Biochemist: A glutamate on a helix, lying beside a strand, marks our site on the target, a bacterial metallopeptidase family protein.

The target sequence is: MTREKFERLVAEALDALPLKFRAKMANIAVTVEGWPSVEDLESVGLDPEEDALYGLYHGVPLPEREFNYGNALPDRIVLYQDVIEEDAADEPEIREIAQETVVHEVGHYFGLSDEEMEEWEAGGWRE

The starting minibinder is: SVSLPYLSENGIVLSARDKEGNALIFTSLEQAELYRPLFSDEQFAEIRRAFREAEKRLAELRAQ

Predicted starting complex, target first:
Amino acid sequence: MTREKFERLVAEALDALPLKFRAKMANIAVTVEGWPSVEDLESVGLDPEEDALYGLYHGVPLPEREFNYGNALPDRIVLYQDVIEEDAADEPEIREIAQETVVHEVGHYFGLSDEEMEEWEAGGWRE
Amino acid sequence: SVSLPYLSENGIVLSARDKEGNALIFTSLEQAELYRPLFSDEQFAEIRRAFREAEKRLAELRAQ
């Protein structure tokens, strides 16, 4: 699909988050790229020849930041459009993967534990 | 350039391209301001204008 259409799917996914969670996202942006770099894949322990990466959270905990932080890029969630479209069977599945990816990476932004992530992804993000 | 804003009862979601051509998706102008250095003056003026217009449009829809 066009990148603009994919961006609208991501926008819909963000809009589906309850306001109480979206209000906590003022210090993070969501971005769209095509393919992850080899560096991105290796940073999370993935093999660029064997694994796919739909999205990635990049950030530094705000309370832990030091002087000159304002010169650094703020936190980001990246979705990799070309990876998602390569793995999806059709447009409904692209939409589903994009939604699931946004929810997953937002959980990392919130710093959820493994147990909290399971509840979050199982439906807690709707509440 | 700025994509057509997504509007709903929950607010505004806006996508914009930075100087490198990457899409960034914002839910408020305050959020977009944190990413100001990624945009040229012209690009960011466009983002400000798009948010103002979307807020106006959302207010009109809510008044119906």
């Amino acid at each position: 699909m066009t990148r603009e259409k994919f961006e609208r799917l991501v926008a819909e996914a963000l809009d589906a988050l309850p306001l109480k969670f979206r209000a906590k996202m003022a210090n993070i942006a969501v971005t769209v790229e095509g393919w992850p770099s080899v560096e991105d894949l290796e940073s999370v322990g993935l093999d660029p020849e064997e694994d796919a990466l739909y999205g990635l959270y990049h950030g530094v905990p705000l309370p832990e930041r030091e002087f000159n932080y304002g010169n650094a890029l703020p936190d980001r969630i990246v979705l990799y459009q070309d990876v998602i479209e390569e793995d999806a069977a059709d447009e409904p599945e692209i939409r589903e993967i994009a939604q699931e990816t946004v929810v997953h990476e937002v959980g990392h932004y919130f710093g959820l534990s493994d147990e909290e992530m399971e509840e979050w992804e199982a439906g807690g993000w709707r509440e | 350039s700025v994509s057509l804003p997504y509007l709903s009862e929950n607010g505004i979601v806006l996508s914009a391209r930075d100087k490198e051509g990457n899409a960034l998706i914002f839910t408020s102008l305050e959020q977009a301001e944190l990413y100001r250095p990624l945009f040229s003056d012209e690009q960011f003026a466009e983002i400000r204008r798009a948010f103002r217009e979307a807020e106006k449009r959302l207010a009109e829809l809510r008044a119906q």

How should I read the mutants?

Structural biologist: However reasonable they seem, the structures and binding effects are all computed, not measured. Each mutant is compared with the working design, the best one so far.

Biochemist: What does N10->L do in the binder's loop?

Structural biologist: The starting design has no reliable pose, so N10 has no contacts to describe. Leucine is computed to be unfavorable. The pose stays uncertain, leaving the reason open.

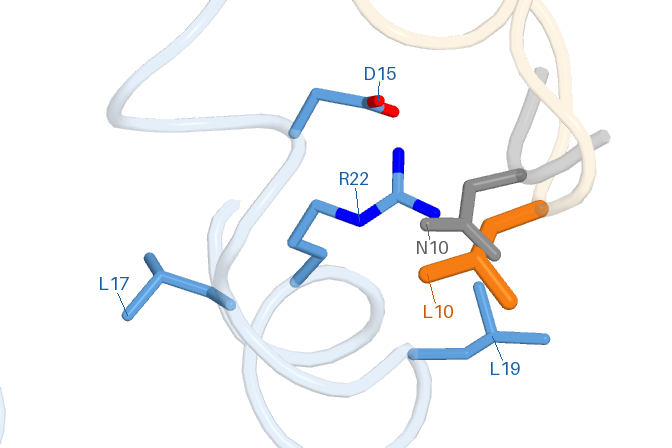
N10->L near target D15, L19 and R22, with the old side chain gray, the new one orange and target residues blue. The close-ups each come from a single predicted structure, whose polar contacts are dashed; only those that persist from model to model count as bonds in the text.

Biochemist: And L24->F, on the binder's second strand?

Structural biologist: L24 likewise has no trustworthy contacts. This substitution is computed to be favorable and enters the working design. A defined pose emerges, with F24 against target T31, perhaps because the broader ring covers that strand better.

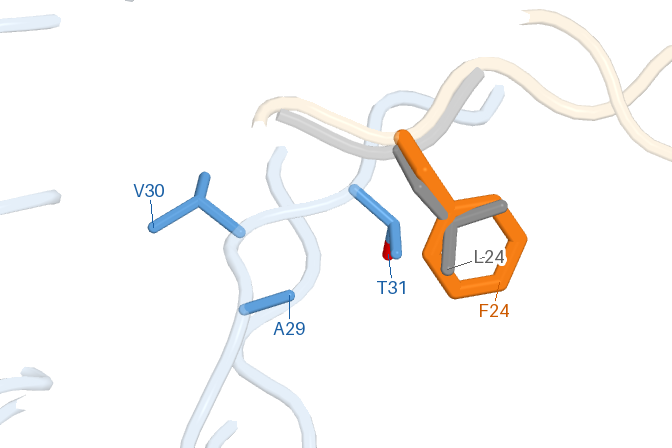
L24->F beside target A29, V30 and T31.

Biochemist: What about N10->E?

Structural biologist: N10 now hydrogen-bonds to the backbone of target D15. Glutamate is computed to be strongly unfavorable, and the binder's placement becomes uncertain. It probably cannot donate that bond, and it brings negative charge toward an aspartate.

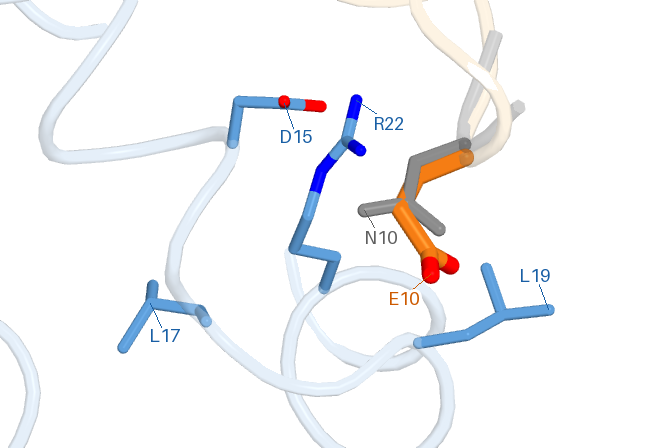
N10->E with target D15, L19 and R22.

Biochemist: How does Q31->Y fare in the binder's first helix?

Structural biologist: Q31 hydrogen-bonds to the target backbone at M25 and I28 and rests against I28 and A29. The mutant is computed to be highly unfavorable. No dependable pose remains, suggesting that a rigid ring cannot reproduce the amide's fit.

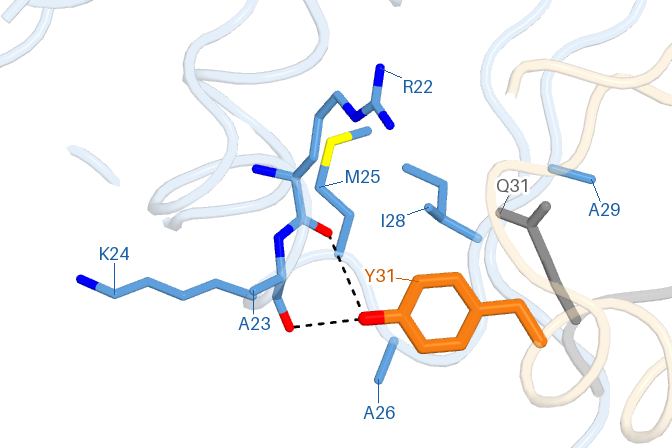
Q31->Y near target M25, A26, I28 and A29.

Biochemist: And Y35->E, a turn along that helix?

Structural biologist: Y35 lies against target A29, P74 and D75, hydrogen-bonding to the backbones of A29 and D75. Replacing it is computed to be unfavorable. The pose is unresolved, plausibly because glutamate loses the ring's packing and faces acidic D75.

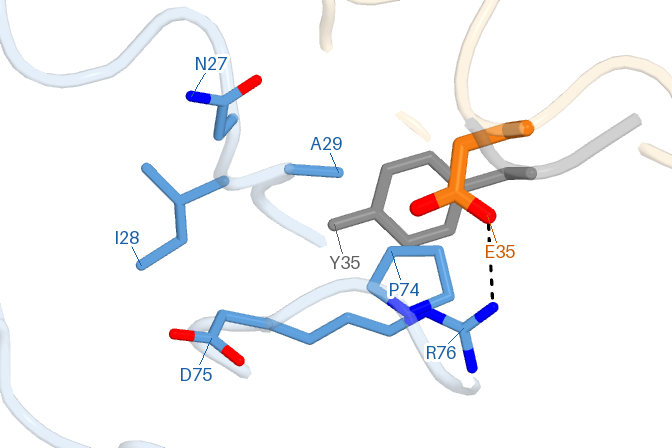
Y35->E beside target A29, P74 and D75.

Biochemist: What happens with I25->F on the second strand?

Structural biologist: I25 touches target E7, V10 and L14, while its backbone pairs with V30. Phenylalanine is computed to be favorable and is kept. It retains those contacts and adds packing against A11, V30 and V32, apparently filling the space between the target's helix and strand. Elsewhere, binder S3 replaces S15 in bonding to target E7, and binder V13 reaches L14, while binder Y6 and Q31 lose packing against R8 and I28, respectively.

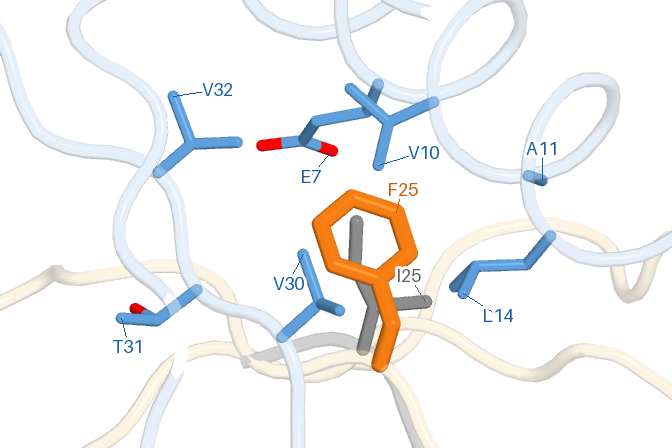
I25->F among target V10, A11, L14, V30 and V32.

Biochemist: What does N10->D give?

Structural biologist: N10 bonds to the backbone of target D15, and its own backbone bonds to target R22. Aspartate is computed to be unfavorable. Only the R22 bond survives. Since the shapes are so similar, the amide donor probably matters, and leucine and glutamate lack it too.

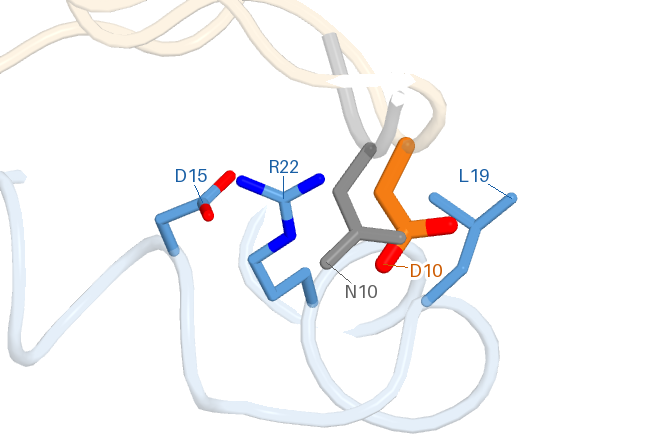
N10->D near target D15, L19 and R22.

Biochemist: And A23->S, on the second strand?

Structural biologist: A23 touches target E7 and uses its backbone to bond with T31 and V32. The substitution is computed to be favorable, so it carries forward. Serine hydrogen-bonds to target R3 and E7, packs against E7 and V32, and keeps the V32 backbone pairing, though not the T31 bond. Binder N22 also meets target E33, and F25 meets T31. A small hydroxyl seems to suit this charged corner.

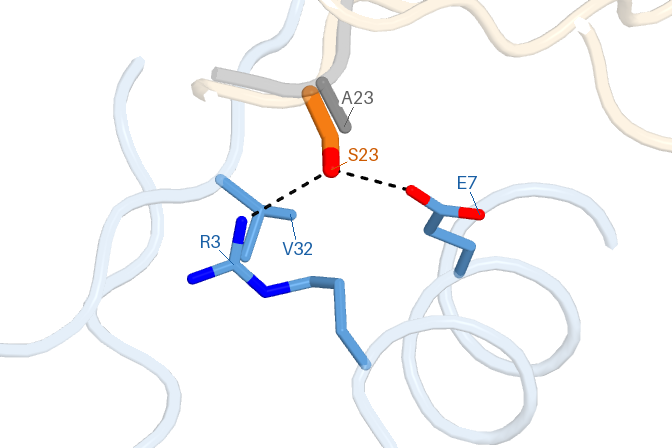
A23->S with target R3, E7 and V32.

Biochemist: How about L34->V in the first helix?

Structural biologist: L34 leans on target N27. Shortening it is computed to be unfavorable. Valine only grazes A26, N27 and P74, so it probably lacks the reach, and new packing by binder V13, Q31 and Y35 does not appear to compensate.

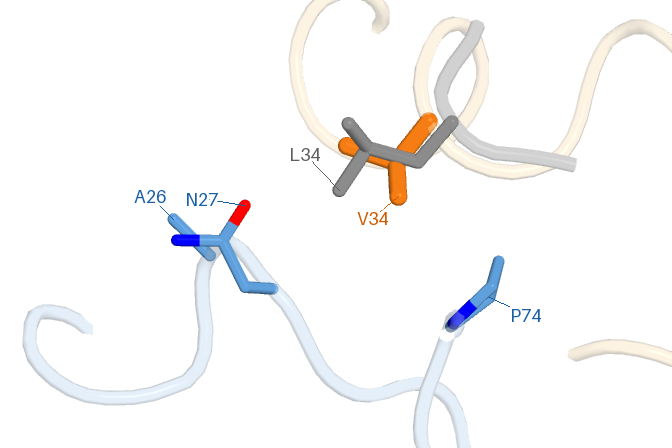
L34->V near target A26, N27 and P74.

Biochemist: What if F25->Y adds a hydroxyl?

Structural biologist: F25 sits among target E7, V10, L14, V30, T31 and V32. Tyrosine is computed to be very unfavorable, with no reliable pose. The likely cost is forcing a polar group into a mostly hydrophobic space that accepts isoleucine and prefers phenylalanine.

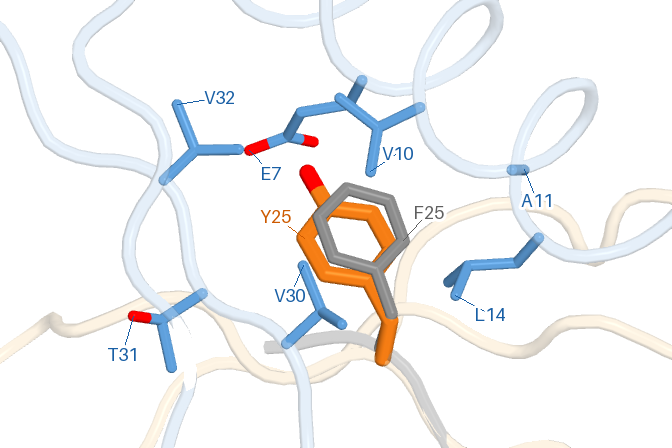
F25->Y among target V10, L14, V30 and V32.

Biochemist: And V13->I, in the binder's loop?

Structural biologist: V13 contacts A11 and L14 on the target helix. Isoleucine is computed to be favorable and joins the working design. It also reaches D15, suggesting that the extra carbon improves the fit. Binder Y6 and N10 gain hydrogen bonds to target D15, and the backbone of binder G21 gains one to R3, while F25 loses touch with T31.

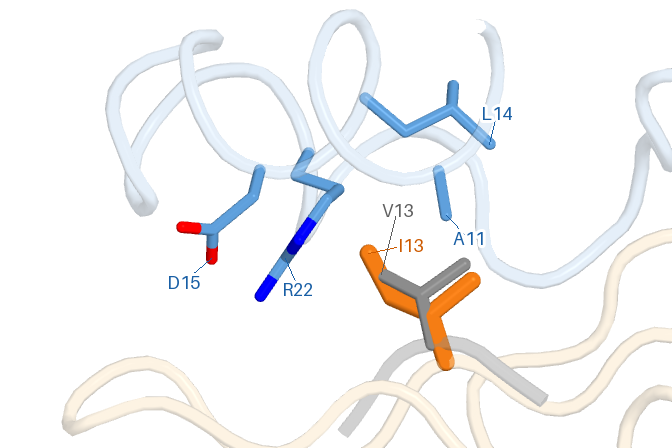
V13->I beside target A11, L14 and D15.

Biochemist: What does N22->F change on the second strand?

Structural biologist: N22 rests against target E33. The mutant is computed to be neutral, so asparagine stays. Phenylalanine touches the same residue and apparently finds nothing more to cover.

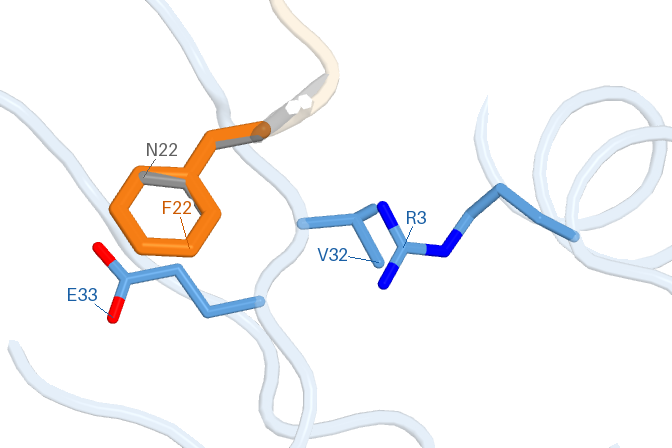
N22->F near target R3, V32 and E33.

Biochemist: How does I13->M compare?

Structural biologist: I13 covers target A11, L14 and D15. Methionine is computed to be unfavorable. It loses D15, although binder S15 gains a bond to target E7 and F25 touches A11. Isoleucine may combine more reach than valine with a firmer shape than methionine.

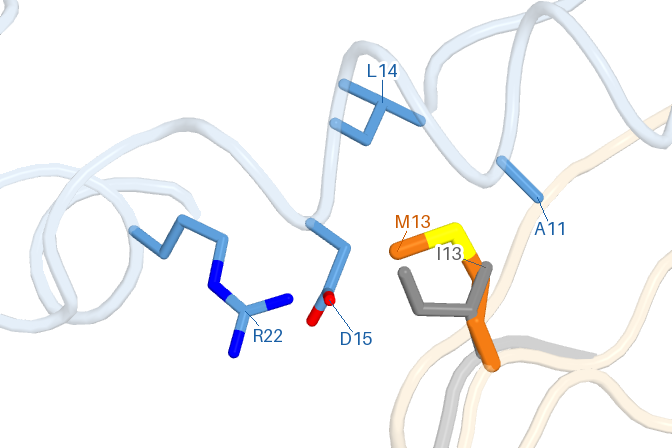
I13->M with target A11, L14 and D15.

Biochemist: And G21->E, on the second strand?

Structural biologist: G21 bonds to target R3 through its backbone. The effect is computed to be negligible, and glycine remains. Glutamate keeps that bond without adding a contact, so its side chain probably contributes little.

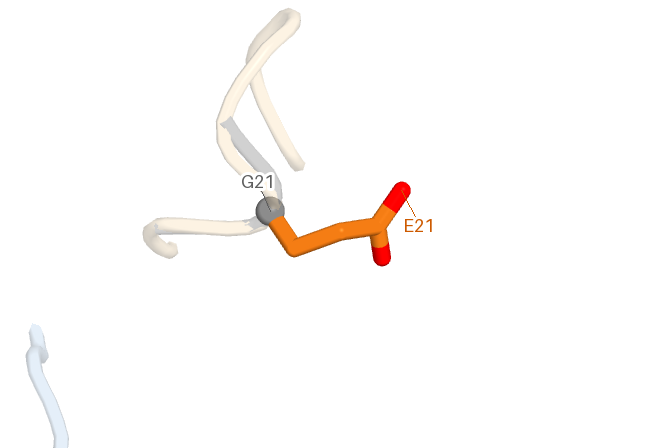
G21->E, with no target residue close enough to be drawn.

Biochemist: What about Q31->W?

Structural biologist: Q31 still bonds to the backbones of target M25 and I28. This substitution is computed to be strongly unfavorable. Tryptophan instead bonds to the A26 backbone and lies against A26 and N27. Binder N10 and Y35 pick up other contacts, but the bonds from S3, N10 and G21 to target E7, R22 and R3, respectively, disappear. As with tyrosine, a bulky ring seems to disturb the binder's seating.

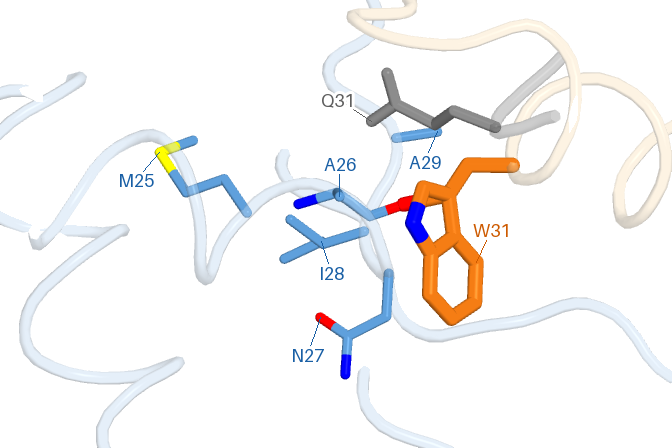
Q31->W beside target M25, A26, N27 and I28.

Biochemist: And S23->K?

Structural biologist: S23 hydrogen-bonds to target R3 and E7, packs against E7 and V32, and pairs with the V32 backbone. Lysine is computed to be highly unfavorable. It forms a salt bridge with E7 and a backbone bond to T31, but gives up the R3 bond and V32 packing. Binder G21 and N22 also lose target R3 and E33. A long cation beside R3 probably costs more than the salt bridge returns.

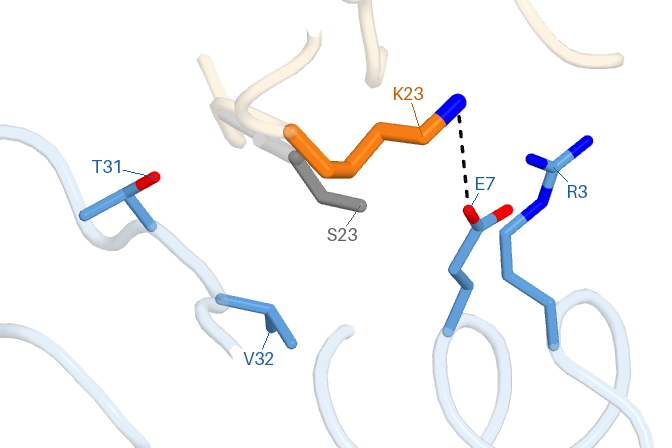
S23->K near target R3, E7, T31 and V32.

Biochemist: Which design comes out best overall?

Structural biologist: The one carrying L24->F, I25->F, A23->S and V13->I. It is computed to be far more favorable than the start, with a confidently predicted interface.

Its sequence is: SVSLPYLSENGIILSARDKEGNSFFFTSLEQAELYRPLFSDEQFAEIRRAFREAEKRLAELRAQ

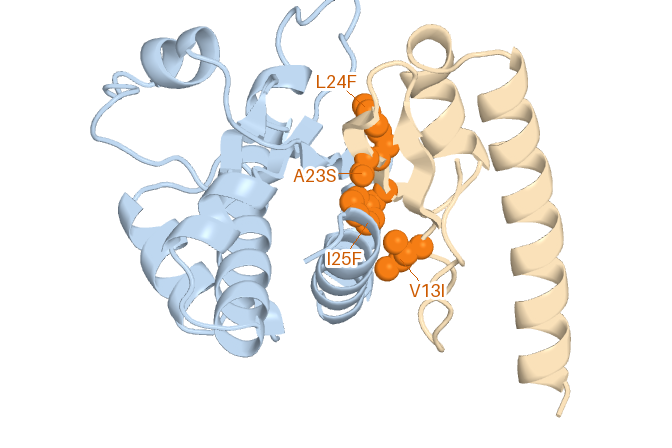
The whole final complex, with the target pale blue, the binder pale orange and side chains that differ from the start as orange spheres.

Biochemist: So what does this target want from a binder?

Structural biologist: The predictions favor a strand that pairs with the target backbone at V30 and V32. On that binder strand, F25 supplies a nonpolar ring between the target's helix and strand, F24 covers T31, and S23 offers a small hydroxyl to R3 and E7. Binder positions 21 and 22 tolerate the substitutions tried.

In the binder's loop, they favor branched I13 against target A11, L14 and D15, and the N10 amide bonding to D15. On the binder's helix, Q31 and Y35 supply hydrogen bonds to the target backbone, while L34 has the length to reach N27.

The predicted things to avoid are acids at binder positions 10 and 35, leucine at 10, methionine at 13, lysine at 23, a ring hydroxyl at 25, large aromatics at 31 and a shortening to valine at 34.